Binder variants against a YjgF-like protein

Target, the YjgF-like protein: MSSKIVVYTRKAPAPLPVYSQAITANGVVYCSGSIALDPQTDNLIPGDIKAHAKQCIENLSAVLEGAGSSLEKVVKVNVYLSDMADFEDMNEVYSTYWGSKKPCRTCVAVKTLPLNTDIEIDCIAVL

Starting binder: VTKEEIQFVKSLKEAHDDIHEAFVKADDFEDEEAVRGLEAANTEIYRIHEGAYKRLMKKKAAE

Co-folded model of the target and the binder:
């Protein structure tokens, strides 16, 4: 019954052993949340919310490619901000990644994020 | 910071990636002993790399 496949790529930040970068099942890719880690160092990049949003999406892109999918195949995005004041700046970067057939989205503010960073993004895509 | 210091930290990242890749493969093979060992090794190499990276960045910022 299980068709669960673990996705791993060196082109995205390494996950901890307690979770996977993504899982594929039944033609769907479920990505773990990404914060703005540099894939080569596994540490947060410097910069503002715009730099961080870009890195989060680039990390997700790498994971999706490792799964045999792509950003164009994303159907759902969750954006978690430490402060909703960053919403407009985040959207400025976000909008450069999806032009047509935009995925559906939830965006909320949360009290804290890993490493006290300002943004985390996850997504679900089709294969 | 020197080129050698930078290369050392990079080698720790490469070691971390190698161990994690092996962990994923061991999990796929359902090799319980290898999974336990590689999980422990992965945790330790992650800690070593993170520490070395932070020390390198402190030294670079002081320059």
């Amino acid at each position: 019954m299980s068709s669960k496949i673990v996705v791993y790529t060196r082109k995205a930040p390494a996950p901890l052993p307690v979770y996977s970068q993504a899982i594929t099942a039944n033609g769907v890719v479920y990505c773990s949340g990404s914060i703005a880690l540099d894939p080569q160092t596994d540490n947060l990049i410097p910069g503002d919310i715009k730099a961080h949003a870009k890195q989060c999406i680039e990390n997700l892109s790498a994971v999706l490619e490792g799964a045999g999918s792509s950003l164009e195949k994303v159907v759902k995005v969750n954006v978690y901000l430490s402060d909703m004041a960053d919403f407009e700046d985040m959207n400025e970067v976000y909008s450069t990644y999806w032009g047509s057939k935009k995925p559906c989205r939830t965006c909320v503010a949360v009290k804290t994020l890993p490493l006290n960073t300002d943004i985390e993004i996850d997504c679900i895509a089709v294969l | 910071v020197t080129k050698e210091e930078i290369q050392f930290v990079k080698s720790l990242k490469e070691a971390h990636d190698d161990i994690h890749e092996a962990f994923v493969k061991a999990d796929d093979f359902e090799d319980e002993e290898a999974v336990r060992g590689l999980e422990a090794a992965n945790t330790e190499i992650y800690r070593i790399h993170e520490g070395a990276y932070k020390r390198l960045m402190k030294k670079k910022a002081a320059e």

All structures and outcomes described here were computed predictions, not laboratory measurements.

Mutant 1. The starting binder served as the reference, meaning the best design so far. The replacement was H to M at position 49 in helix 2, where histidine had rested against target T41. It was predicted to be unfavorable for binding and was not kept. The mutant could not be placed reliably on the target, so its contacts were unknown. A flexible methionine may have covered the threonine less well than a flat ring.

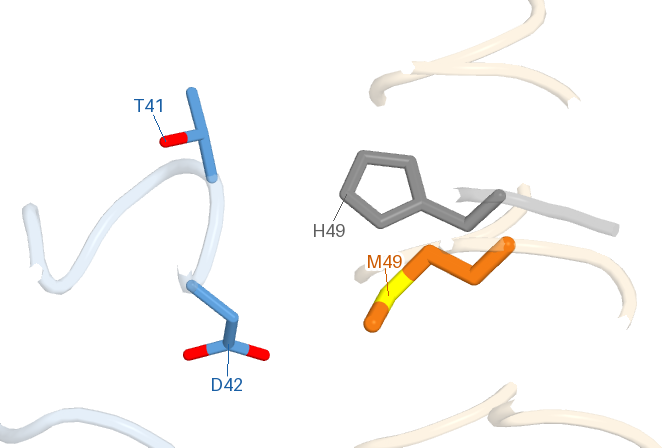
H to M at position 49 near target T41 and D42, with the old side chain gray, the new one orange and target residues blue. Only one of the repeated predictions is pictured each time, with dashes for its possible hydrogen bonds; a bond that most other predictions lack is treated as absent in the text.

Mutant 2. E to A at position 21 in helix 1 was paired with E to F at position 39 in helix 2. Binder E21 had touched target Y8 and formed a salt bridge with target R10, while binder E39 lay against target P17. Modelled binding moved downward relative to the reference, which stayed in place. No dependable arrangement of the complex emerged. Losing the charge pair was a plausible cause, but the bulky phenylalanine could also have contributed.

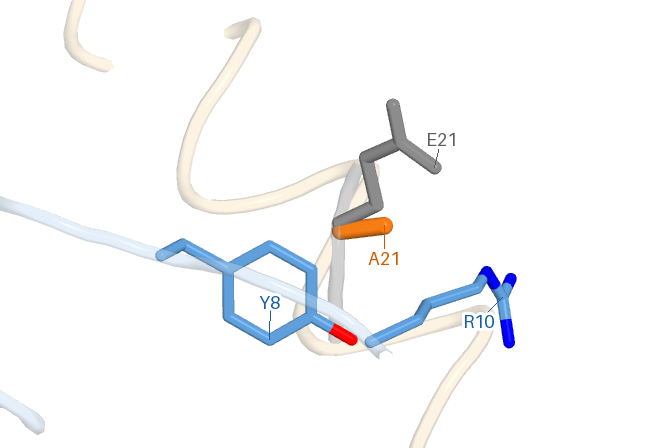
E to A at position 21, with target Y8 and R10.

Mutant 3. The replacements were K to R at position 13 in helix 1 and H to Y at position 49. The lysine had engaged a target loop, hydrogen bonding to the backbone of P39, touching Q40 and forming a salt bridge with D42; the histidine had met T41 in the same loop. This sequence was predicted to bind more loosely and was set aside. Its position on the target was uncertain, and this comparison alone could not separate the two effects.

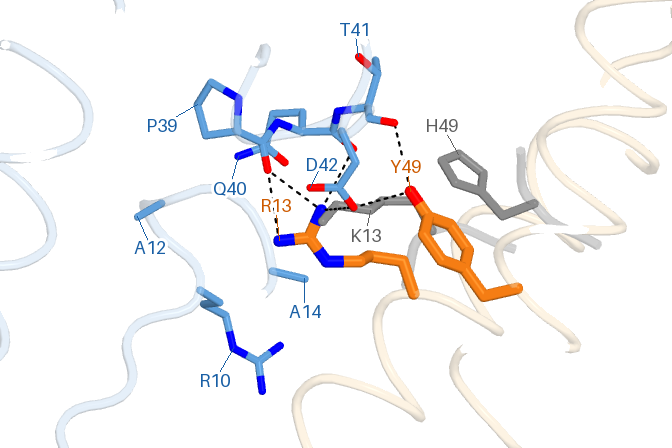
K to R at position 13 and H to Y at position 49, with target R10, A12, A14 and P39 through D42.

Mutant 4. D to Q at position 27 in helix 1 accompanied Y to R at position 46 in helix 2. Neither original residue had made a consistent target contact. Modelled in the complex, the mutant appeared to be a stronger binder and became the reference. Binder Q27 still lacked a stable partner, but R46 lay against target L16. The long aliphatic stem of arginine may have suited the leucine, although neither replacement was tested alone.

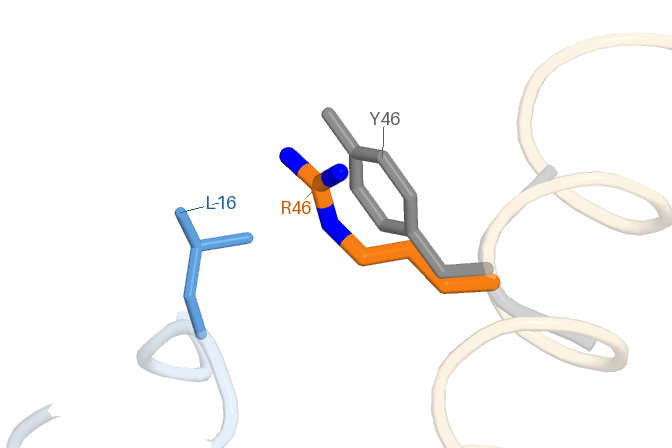
Y to R at position 46, with target L16.

Mutant 5. This mutant combined H to M at position 20 in helix 1 with E to H at position 50 in helix 2. Binder H20 had nestled against target Y8 and P15, whereas E50 had no regular partner. The pair was predicted to make a much poorer binder than the reference and was dropped. No trustworthy binding geometry was obtained. Since only position 20 had been in steady contact, losing a ring beside tyrosine and proline seemed the likelier cause.

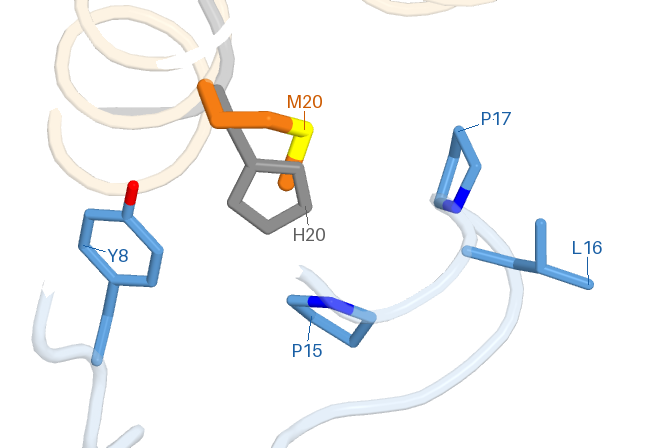
H to M at position 20, overlaid on the reference pose, with target Y8, P15, L16 and P17.

Mutant 6. The single replacement was D to N at position 28 in helix 1, where aspartate had made no lasting contact. It was computed to be favorable for binding and was carried forward. Binder N28 touched V6 in a target strand and hydrogen bonded to its backbone, and binder Q27 now reached that valine too. An amide can donate a hydrogen bond where a carboxylate cannot, and a neutral group was probably easier to seat beside a nonpolar side chain.

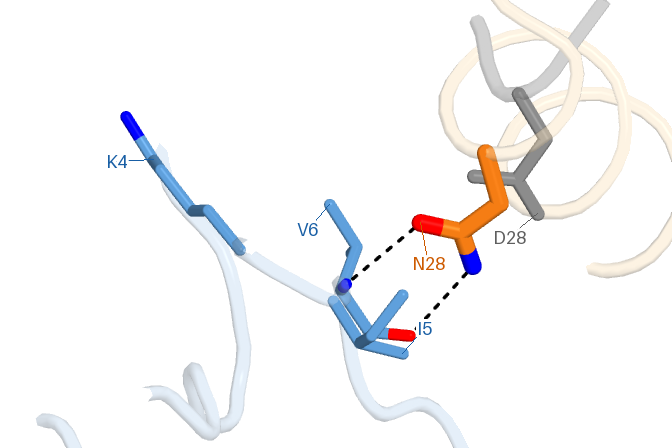
D to N at position 28, with target K4, I5 and V6.

Mutant 7. Helix 1 received D to Y at position 17 and H to M at position 20. The aspartate had touched target R10, and the histidine target Y8 and P15. Predicted binding fell sharply, and the reference was retained. Both new residues kept those partners, and binder E14 gained a salt bridge with target R10. However, binder K13 lost its hydrogen bond to target P39, and binder F23 and N42 left target P17. The new shapes may have disturbed the seating of both helices.

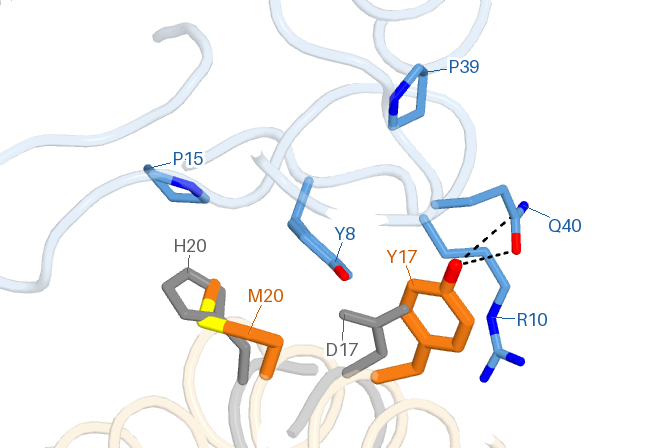
D to Y at position 17 and H to M at position 20, with target Y8, R10, P15, P39 and Q40.

Mutant 8. D to S at position 17, which had touched target R10, came with E to N at position 50, which had no settled contact. The sequence was expected to bind about as tightly as the reference and was not adopted. Serine still met target R10, and asparagine only grazed target N43. Binder E14 gained a salt bridge with target R10, perhaps offsetting the lost hydrogen bond from binder K13 to target P39 and the lost contact between binder N42 and target P17.

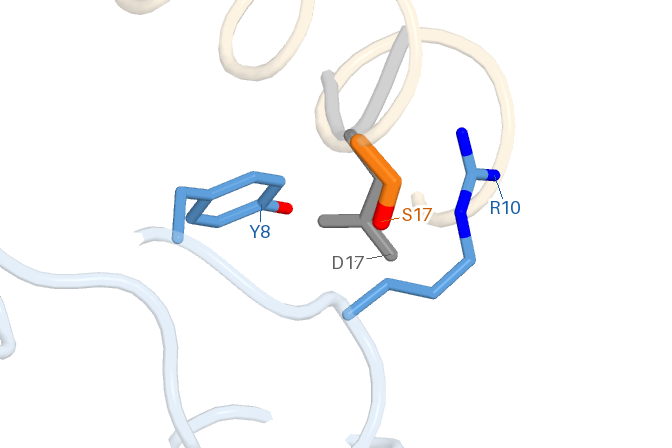
D to S at position 17, with target Y8 and R10.

Mutant 9. The replacements were E to K at position 4 in helix 1 and R to K at position 47 in helix 2, both sites without persistent target contacts. The modelled mutant seemed about the same as a binder, so neither was kept. Neither lysine engaged the target, which probably explained why even a charge reversal was tolerated.

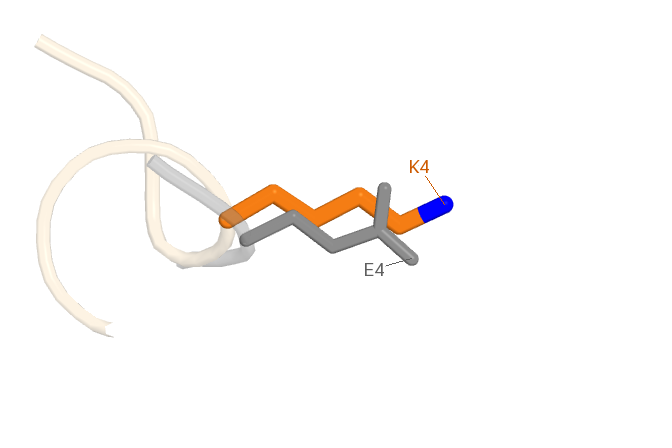
E to K at position 4, with no target residue near enough to draw.

Mutant 10. R to K at position 47 was then made alone, at a site where arginine had no stable partner. It was predicted to leave binding essentially unchanged, and the reference stood. The lysine found no partner either. Binder E50 gained a hydrogen bond to target N43, but this apparently added little.

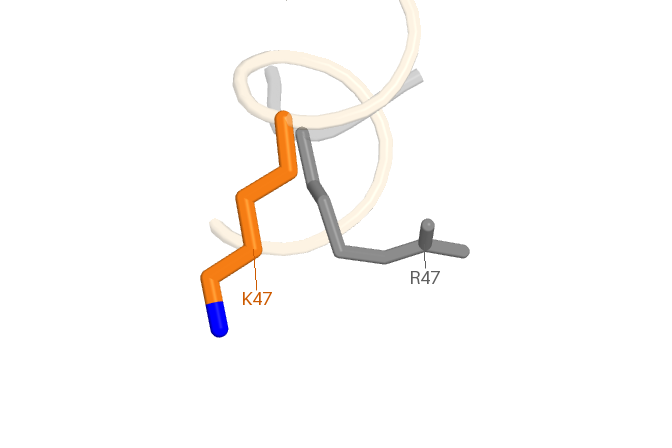
R to K at position 47, with no target residue within drawing range.

Mutant 11. The replacement was Y to A at position 53 in helix 2, where tyrosine had lain against target T41 and N43. It was predicted to be strongly unfavorable for binding and was discarded. Alanine made no sustained contact, and binder H49 also lost its hold on target T41. The large ring therefore seemed both to cover this loop and to support the contact one helical turn away.

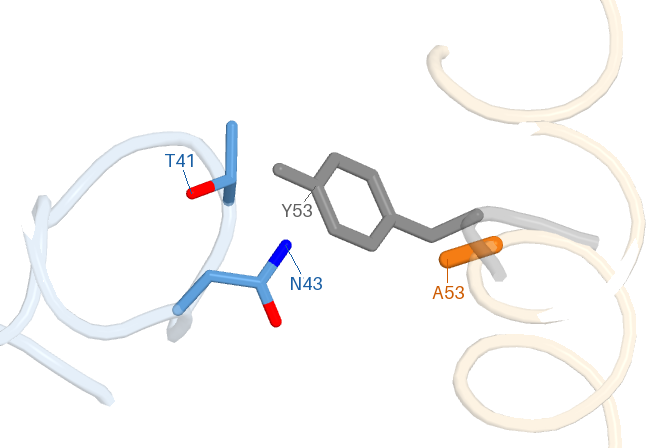
Y to A at position 53, with target T41 and N43.

Mutant 12. D to S at position 17 was combined with T to M at position 43 in helix 2. The aspartate had touched target R10, and the threonine had only brushed target P17. Computed binding moved neither up nor down appreciably, and the pair was not retained. Serine preserved the contact with target R10, while methionine settled against target P17. A small residue again seemed acceptable at position 17, and the added contact brought no evident net gain.

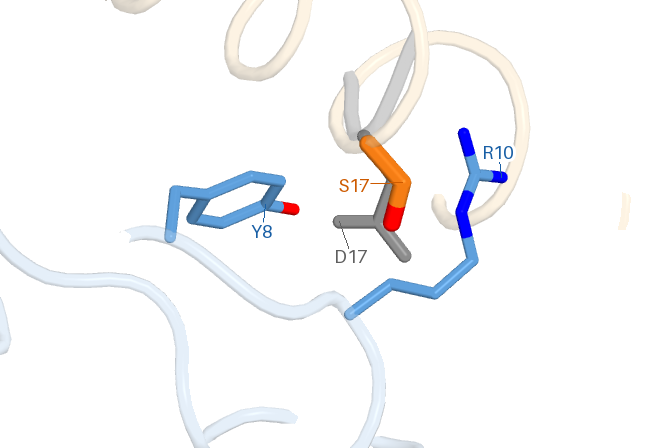
D to S at position 17, beside target Y8 and R10.

Mutant 13. This mutant carried D to E at position 18 in helix 1 and Y to Q at position 53. The aspartate had formed a salt bridge with target R10, and the tyrosine had covered target T41 and N43. The sequence was predicted to bind far more loosely and was rejected. Glutamate kept the bridge and leaned on target R10, and glutamine hydrogen bonded to target N43. However, binder K13 lost its bond to target P39, and binder H49 left target T41. Given mutant 11, the missing ring was the likelier cause.

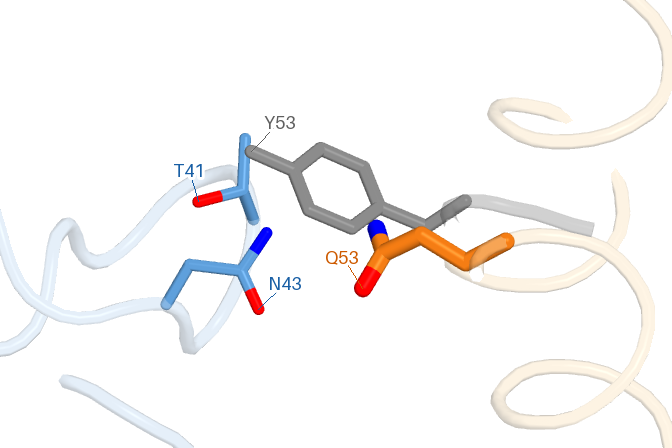
Y to Q at position 53, with target T41 and N43.

Mutant 14. The replacement was D to W at position 17, where aspartate had sat against target R10. In the modelled complex this appeared to be a much weaker binder, so the reference remained. Tryptophan reached both R10 and Q40 of the target, but binder K13 lost its contacts with target P39 and Q40, and binder H49 lost target T41. The indole probably crowded the lysine away from the loop, consistent with serine being tolerated here and the tyrosine-containing mutant faring badly.

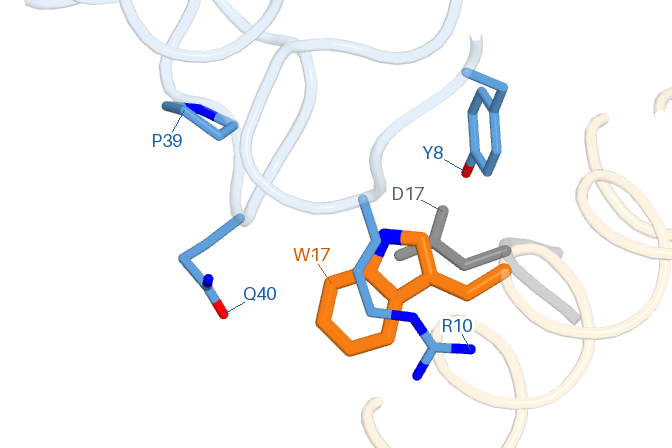
D to W at position 17, with target Y8, R10, P39 and Q40.

Mutant 15. K to R at position 13 was joined by F to V at position 23, also in helix 1. The lysine had contacted target P39, Q40 and D42, and the phenylalanine had rested on target P17. Together they were predicted to give a far poorer binder, and neither was kept. The complex was too uncertain for contacts to be read. Either the larger charged group or the loss of a ring against proline could have been responsible.

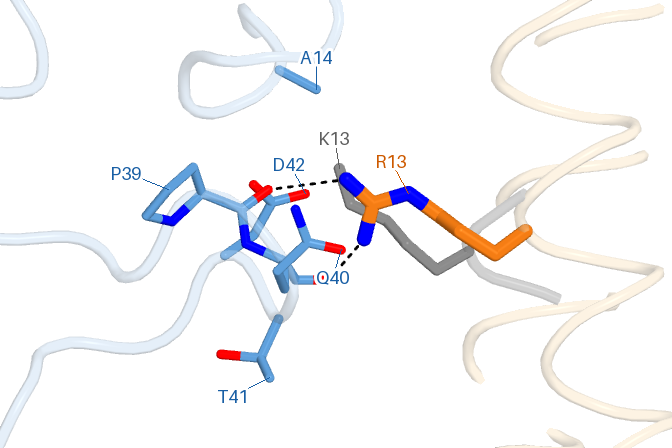
K to R at position 13, with target A14 and P39 through D42.

Mutant 16. K to R at position 13 was made by itself, changing only the residue that met target P39, Q40 and D42. It was computed to be highly unfavorable for binding and was not carried forward. Arginine retained the salt bridge with target D42 but hydrogen bonded to the backbone of target Q40 instead of P39. Binder H49 and Y53 both lost target T41. Positive charge alone was apparently insufficient, and the broad guanidinium group may have shifted the loop relative to helix 2.

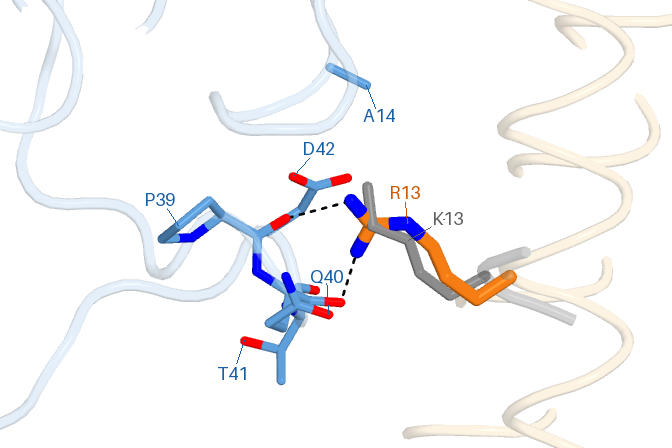
K to R at position 13, beside target A14, P39, Q40, T41 and D42.

Mutant 17. The replacements were K to M at position 13 and N to G at position 28. The lysine had engaged target P39, Q40 and D42, and the asparagine had hydrogen bonded to target V6. Predicted binding dropped steeply, leaving the reference in place. No reliable placement was found. Methionine cannot form a salt bridge and glycine has no side chain, so two separate anchors were probably lost together.

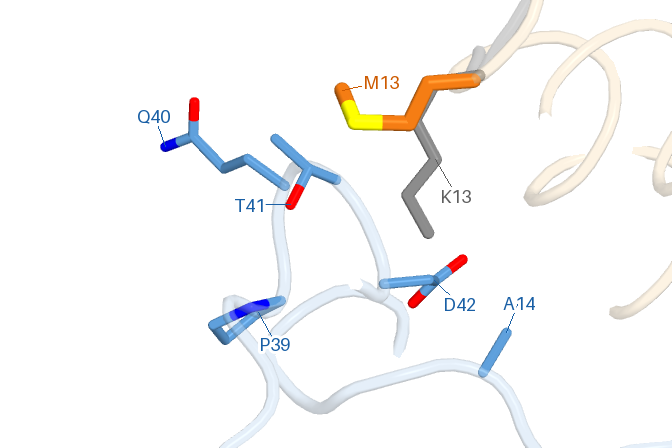
K to M at position 13, overlaid on the reference pose, with target A14 and P39 through D42.

Mutant 18. D to L at position 18 was paired with Y to R at position 53. The aspartate had bridged to target R10, and the tyrosine had touched target T41 and N43. This sequence was expected to bind much more loosely and was set aside. Leucine scarcely reached target R10, while arginine touched and hydrogen bonded to target N43 without covering T41. Binder F23, E39 and N42 all lost target P17. Removing the charge pair and removing the ring may both have contributed.

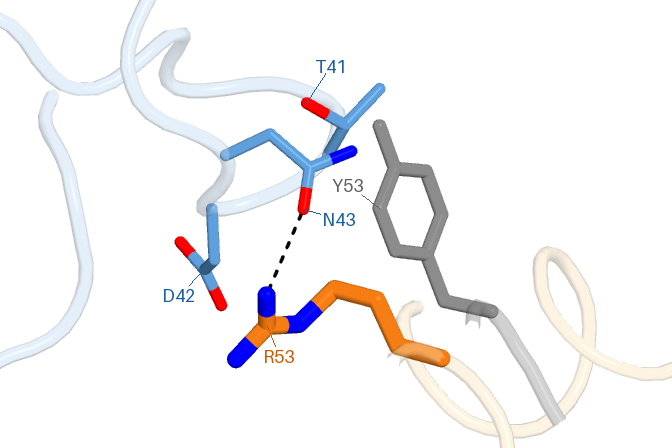
Y to R at position 53, with target T41, D42 and N43.

Mutant 19. Helix 2 received N to D at position 42 and H to Y at position 49. The asparagine had lain against target P17, and the histidine against target T41. Modelled with the target, this mutant seemed a stronger binder and became the reference. Binder Y49 kept the contact with target T41 and added a hydrogen bond to its backbone. The new aspartate only skimmed target P17, and binder K13 lost its bond to target P39. A ring bearing a hydroxyl plausibly suited the loop, though the tyrosine was never tested alone. In light of mutant 16, its poor showing in mutant 3 could have reflected the accompanying arginine.

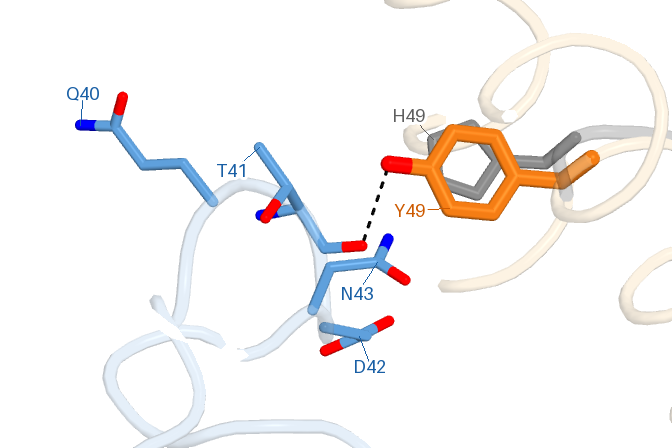
H to Y at position 49, with target Q40, T41, D42 and N43.

Mutant 19 was the best design overall, with a confidently modelled interface and predicted binding far better than that of the start. It carried D to Q at position 27, D to N at position 28, N to D at position 42, Y to R at position 46 and H to Y at position 49.

Final binder: VTKEEIQFVKSLKEAHDDIHEAFVKAQNFEDEEAVRGLEAADTEIRRIYEGAYKRLMKKKAAE

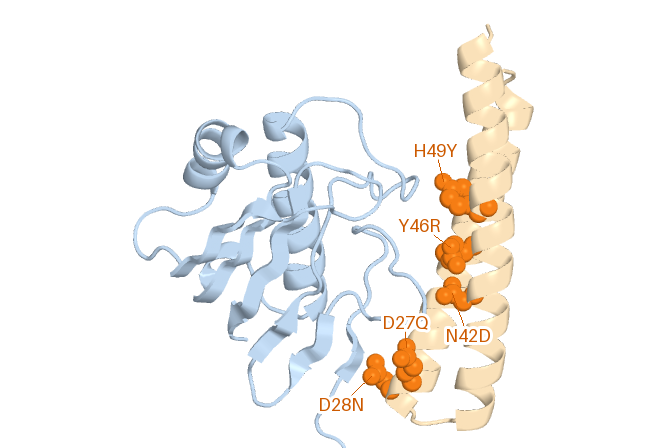
The whole final complex, with the target pale blue, the binder pale orange and side chains that differ from the start as orange spheres.

Against the target loop from P39 to N43, the predictions favored lysine at binder position 13 and aromatic rings at 49 and 53, both tyrosines in the best design. Single replacements gave the clearest support for binder K13 and Y53, although the lysine's hydrogen bond to target P39 appeared dispensable. Beside target V6, they favored a neutral amide at position 28 that could bond to the backbone, with binder V24 and Q27 alongside.

Between these sites, the favored design kept acidic residues at positions 18 and 21 for target R10, and histidine at 20 for target Y8 and P15. Binder F23 and E39 met target P17, and binder R46 met target L16. These preferences were less certain because they rested on paired replacements. Position 17 was best kept small, as aspartate or serine, while the changes at 4 and 47 mattered little. The predictions argued against arginine at 13, bulky aromatics at 17 and removal of the rings at 49 or 53, and a new hydrogen bond to target N43 did not rescue the mutants that lacked binder Y53.